# Fitting an antibody to the greasy and charged surface of Hfq

The target, the RNA-binding protein Hfq from Acidobacteriota, poses a mixed chemical problem. Its site sets hydrophobic side chains among lysines and an arginine, so a binder must cover nonpolar surface without stranding charges away from water. Every structure and outcome here comes from prediction, and none from experiment.

Target: MNIQDEFLNNARKDKTILAVFFTNGKKIIGKIKNFDRFTILLELANKQEQLVFKHAISSMTPAKYMKQRQHFPLD

Starting antibody Fv: VH: EVQLVESGGGVVQPGRSLRLSCAASEFSLSFFYMHWVRQAPGKGLEWVALIRSDGSKKYYADSVKGRFTISRDNSKNTLYLQMNSLRAEDTAVYYCAREPLGVDDDDEYGAVWGQGTTVTVSS VL: EIVMTQSPAFMSATPGDKVNISCKASQDVRDGVNWYQQKPGEAAIFIIQETNILQPGISPRFSGSGYGTDFTLTINNIESEDAAYYFCLQDYYQPQTFGGGTKVEIK

Heavy- and light-chain residues carry the prefixes H: and L:, while target residues have none. Numbering runs sequentially along each chain. Each variant is built on, and compared with, the best design so far, called the baseline.

## The I29 patch and the light-chain edge

The first variant is H:F31M/L:Y92M. In CDR-H1, H:F31 covers a patch formed by I17, I29, G30, K31, L44 and A45, while L:Y92 in CDR-L3 rests against F72. The pair is a predicted loss for binding. No reliable placement emerges for the antibody. Flexible methionines may replace flat rings poorly, but their effects cannot be separated.

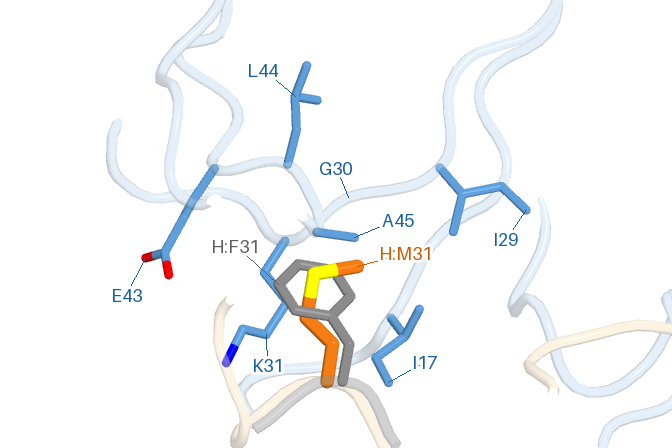
H:F31M beside I17, I29 and L44, with the old side chain in gray, the new one in orange and target residues in blue. The close-ups each come from a single predicted structure, whose polar contacts are dashed; the text counts only contacts that most of the models share.

H:L101N alters a CDR-H3 leucine that lies against I29. Relative to the baseline, it is predicted to bind worse. The docking becomes uncertain, plausibly because a polar amide gives up water beside isoleucine and finds no hydrogen bond in return.

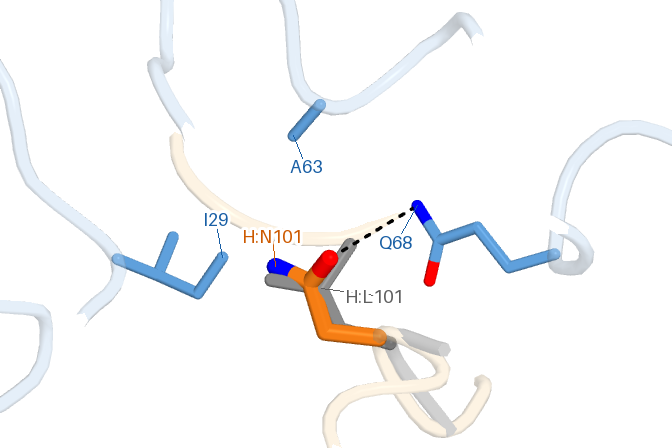
H:L101N with I29, A63 and Q68.

L:Y92R replaces the tyrosine next to F72. The computed effect on binding is neutral. Arginine also leans on F72, suggesting that this contact does not require an aromatic ring.

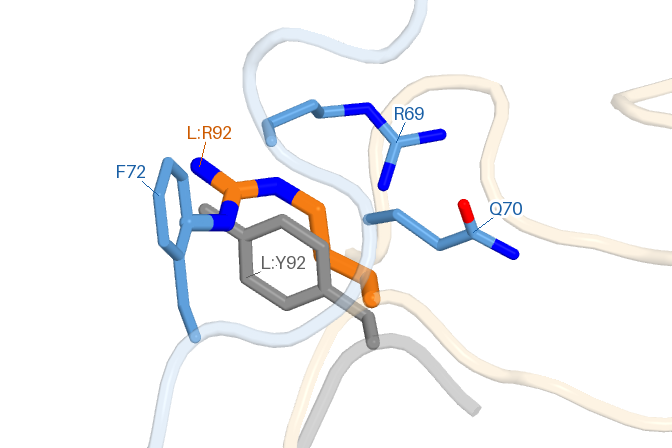
L:Y92R with R69, Q70 and F72.

L:D31E lengthens a CDR-L1 acid that has no lasting target contact. The variant is expected to perform on par with the baseline. Glutamate only grazes R69, apparently too loosely for the opposite charges to matter.

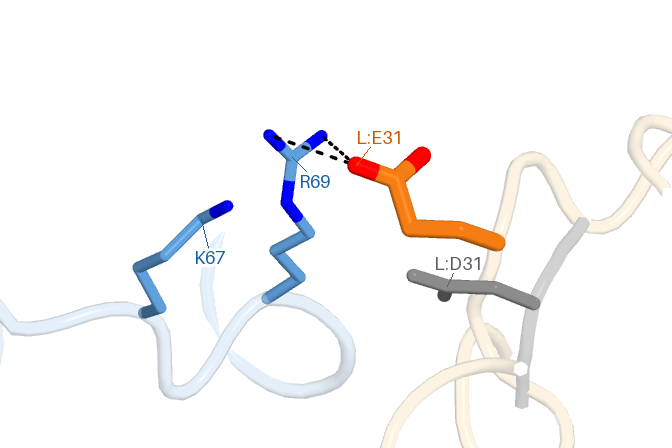
L:D31E with K67 and R69.

H:F31I/H:L50F changes the ring on the I29 patch and a CDR-H2 leucine that brushes H71. With these mutations, the modelled complex weakens. Its geometry is unresolved. Branched isoleucine may cover the patch badly, or the new phenylalanine may crowd its neighbors.

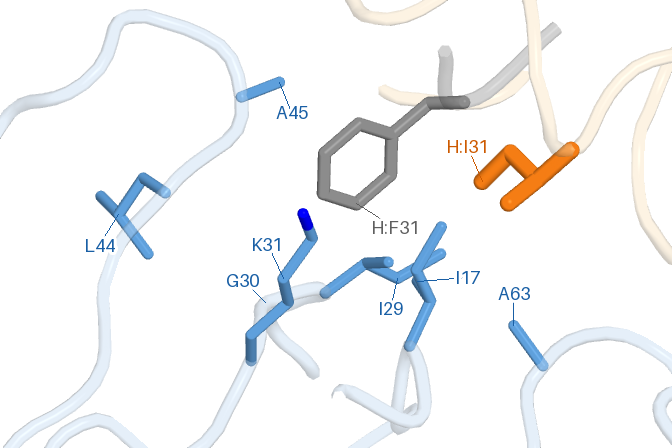
H:F31I with I17, I29, L44 and A45.

H:Y109F removes the hydroxyl from a CDR-H3 ring touching I29 and A45. The predicted result is parity with the baseline. Phenylalanine keeps both contacts, so the hydroxyl seems dispensable. Elsewhere, L:Y93 meets F72 and L:Q94 forms a backbone hydrogen bond with L74, without net benefit.

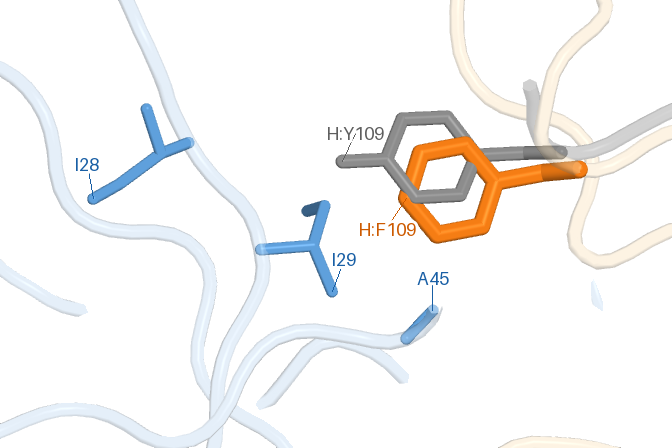
H:Y109F with I28, I29 and A45.

H:F27V/H:Y59G shrinks two aromatics: H:F27 in CDR-H1 skims A45, N46 and K47, and H:Y59 in CDR-H2 lies against P73. This is a computed loss for binding. No dependable pose results, perhaps because either ring helps support its loop. The starting design remains the baseline.

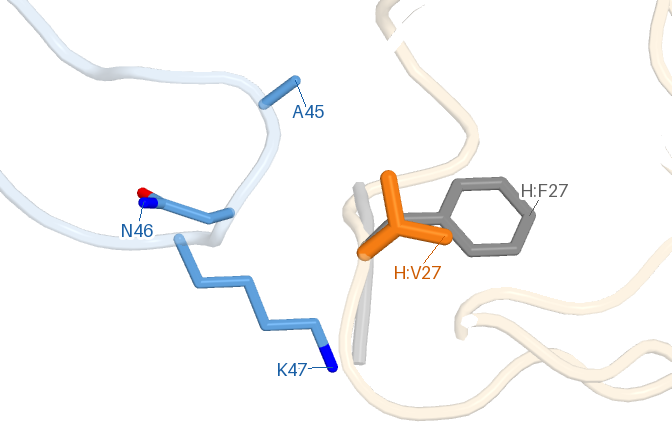
H:F27V with A45, N46 and K47.

## CDR-H3 and the K27 strand

H:E108W replaces a CDR-H3 glutamate that only just reaches N46. Relative to the baseline, it is predicted to bind far better, and it is carried forward. The tryptophan itself holds no consistent target contact. Instead the antibody shifts, bringing H:V103 against K27 and I29 and H:D106 against K27, while H:Y109 leaves I29. The benefit is probably indirect: a bulky ring, or one fewer charge in a very acidic loop, may reshape CDR-H3.

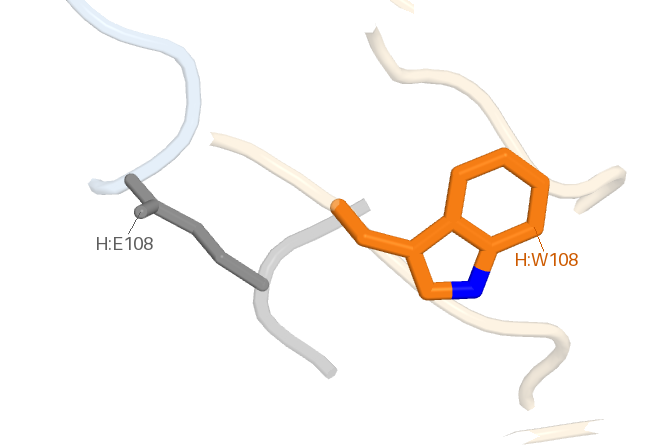
H:E108W, with the old binder laid onto the new pose and no target residue close enough to draw.

H:D106S changes an aspartate that now nestles against K27, forming a salt bridge to its side chain and a hydrogen bond to its backbone. The computed effect on binding is unfavorable. Serine hardly reaches K27, and being short and uncharged, it likely cannot replace that grip.

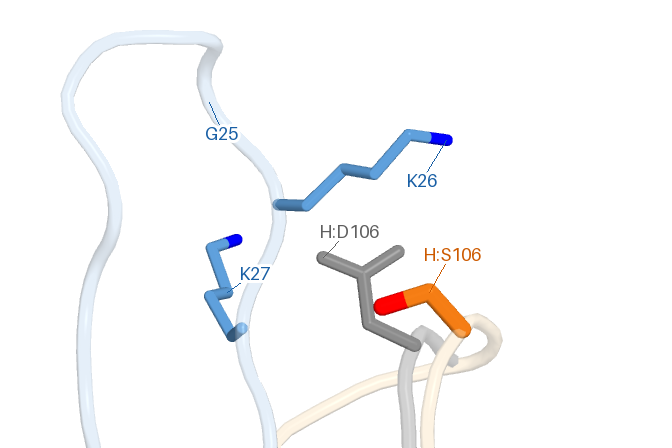
H:D106S with G25, K26 and K27.

## CDR-H1 and the light-chain acids

H:S28Q/H:F32H alters two CDR-H1 neighbors of A45. The serine bonds to it backbone to backbone, and the phenylalanine presses against it. The variant is expected to perform far worse than the baseline. Its placement is unreliable. Glutamine might disturb the close backbone approach, or histidine might be too polar a partner for alanine.

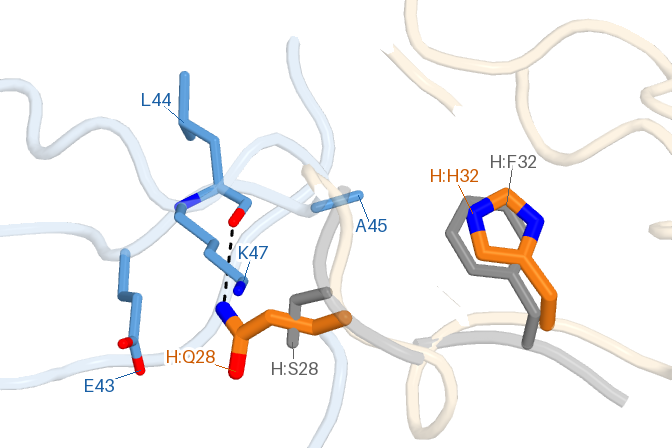
H:S28Q/H:F32H with E43, L44, A45 and K47.

H:S30L/L:E50S changes a serine that hydrogen-bonds to K31 and a CDR-L2 glutamate that lies along R69 in a salt bridge. With these mutations, the modelled complex weakens sharply. No trustworthy structure is available, but leucine lacks the hydroxyl and serine lacks the charge, so either change could be costly.

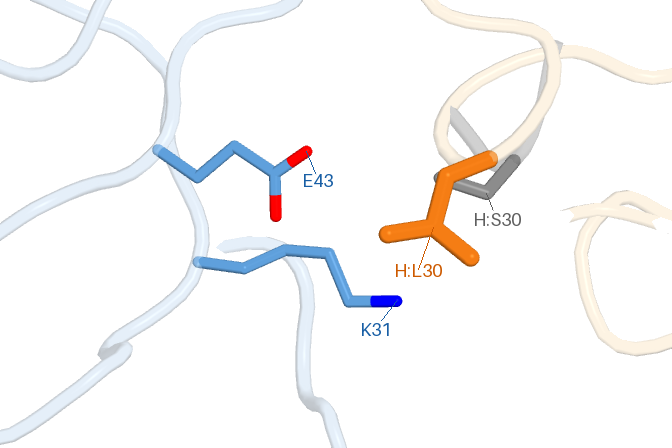
H:S30L with K31 and E43.

H:F31W/L:D91L enlarges the ring on the I29 patch and replaces a CDR-L3 aspartate that pairs with R69 and makes a backbone hydrogen bond to H71. The predicted result is a large loss relative to the baseline. Tryptophan touches the same patch, and leucine meets F72 instead of the old polar partners. As the pose shifts, H:V103, H:W108 and H:Y109 pick up contacts, but H:S30 loses a hydrogen bond to K31, and H:V103 and H:D106 stop pressing on K27. The new packing seems poor compensation, though neither mutation can be singled out.

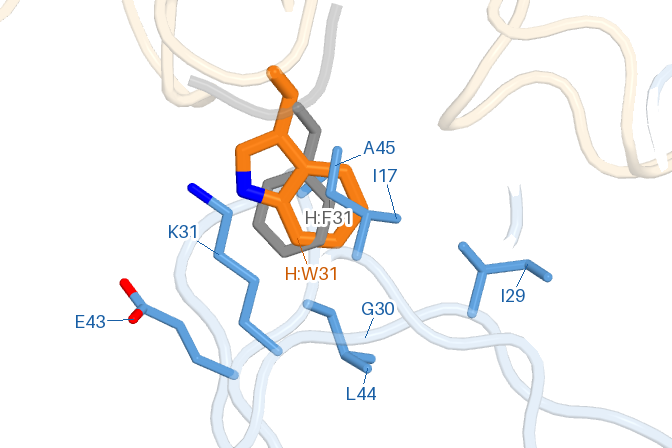
H:F31W with I17, I29, K31, L44 and A45.

H:F31L changes only the phenylalanine covering the I29 patch. It is a large predicted loss for binding. The docking is again uncertain. Because leucine is also nonpolar, the patch probably calls for phenylalanine's size and flat shape as well as its hydrophobicity.

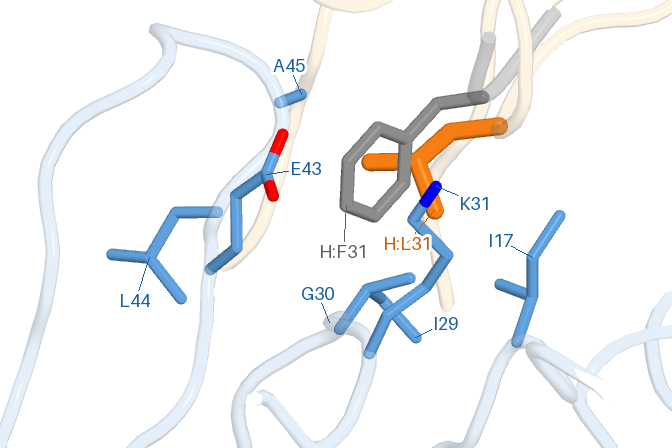
H:F31L with I17, I29, G30, L44 and A45.

## The stretch from K67 to L74

H:Y33D/H:R52E places acids in CDR-H1 and CDR-H2, where neither old residue keeps steady contact with the target. Relative to the baseline, the pair is predicted to bind far better, and both mutations are carried forward. H:D33 forms a salt bridge with K67 and a hydrogen bond with H71. H:E52, H:L50 and H:Y59 settle against H71, and H:Y59 also hydrogen-bonds to its backbone. Adding acids while removing an arginine plausibly suits this basic stretch, although the credit cannot be divided.

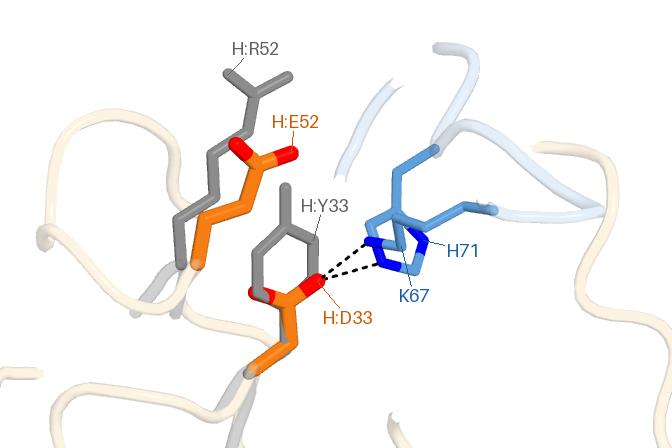
H:Y33D/H:R52E with K67 and H71.

H:G102P/L:Q94M changes a CDR-H3 glycine that brushes I29 and a CDR-L3 glutamine that touches H71 and F72 and bonds backbone to backbone with F72 and L74. The computed effect on binding is unfavorable. Proline only grazes I29 and K67. Methionine keeps the backbone bonds and the H71 contact but no longer rests on F72. L:Y92 gains a backbone bond to F72, while H:E52 leaves H71, H:Y59 loses its hydrogen bond and H:V103 leaves K27. Proline may constrain CDR-H3 awkwardly, but methionine could also contribute.

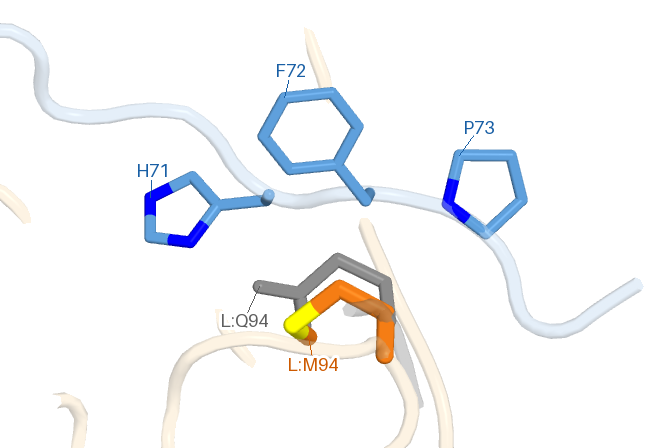
L:Q94M with H71, F72 and P73.

L:Q94R changes that same glutamine beside H71 and F72. The variant is expected to perform on par with the baseline. Arginine retains the H71 contact and the F72 backbone bond, but loses the L74 bond and brings its positive charge near K67. Several heavy-chain contacts with H71 also lapse. These changes do not explain the unchanged outcome.

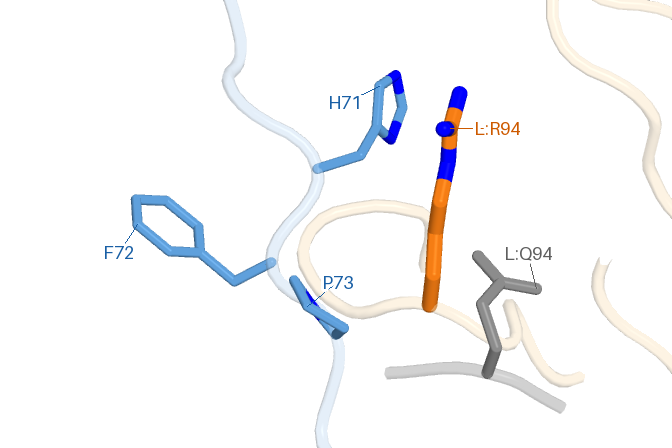
L:Q94R with H71, F72 and P73.

H:Y59T removes the tyrosine that touches H71 and hydrogen-bonds to its backbone. The modelled complex stays about as strong as before. Threonine makes no lasting contact, H:E52 leaves H71 and L:Q94 stops resting on F72. New backbone hydrogen bonds from L:D91 to H71 and from L:Y92 to F72 may compensate.

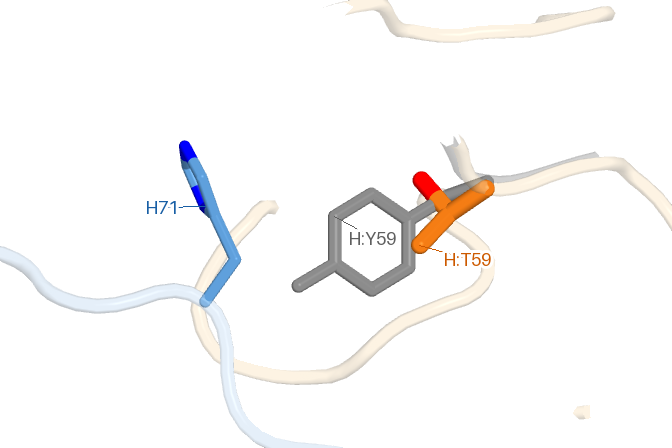
H:Y59T with H71.

## What Hfq wants from a binder

The best design overall carries H:Y33D/H:R52E/H:E108W and is predicted to bind far better than the start, with a confidently modelled interface.

Final design: VH: EVQLVESGGGVVQPGRSLRLSCAASEFSLSFFDMHWVRQAPGKGLEWVALIESDGSKKYYADSVKGRFTISRDNSKNTLYLQMNSLRAEDTAVYYCAREPLGVDDDDWYGAVWGQGTTVTVSS VL: EIVMTQSPAFMSATPGDKVNISCKASQDVRDGVNWYQQKPGEAAIFIIQETNILQPGISPRFSGSGYGTDFTLTINNIESEDAAYYFCLQDYYQPQTFGGGTKVEIK

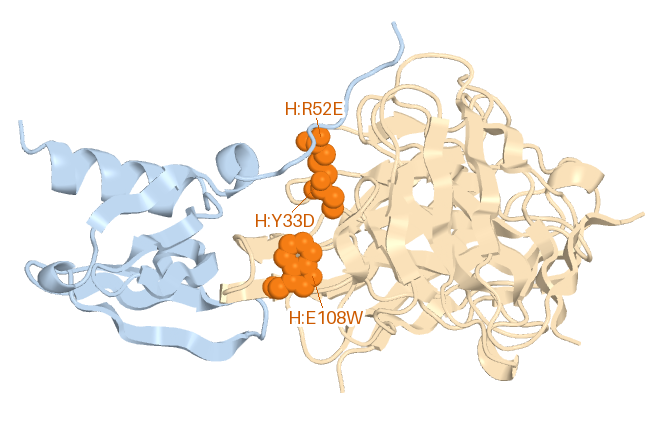
The whole final complex, with the target in pale blue, the binder in pale orange and side chains that differ from the start as orange spheres.

The predictions favor a hydrophobic anchor accompanied by well-placed acids. The I29 patch prefers phenylalanine at H:31 and a nonpolar side chain such as leucine at H:101, with H:V103 alongside. H:S28, H:S30 and H:F32 hold the edge at A45 and K31, though they were changed only in pairs of mutations. Tryptophan at H:108 is favored, apparently through its effect on the loop.

Acids meet the basic residues: H:D104 and H:D106 at K27, H:D33 and H:E99 at K67, and L:E50 and L:D91 at R69. H:E52 adjoins H71. Among these, only H:D106 was changed alone.

CDR-L3 covers F72 and L74, and single substitutions at L:92 and L:94 are tolerated, as are those tried alone at L:31, H:59 and H:109. The predictions argue against trading the anchor ring for an aliphatic chain, putting a polar group at H:101, or removing acids that form salt bridges with the target.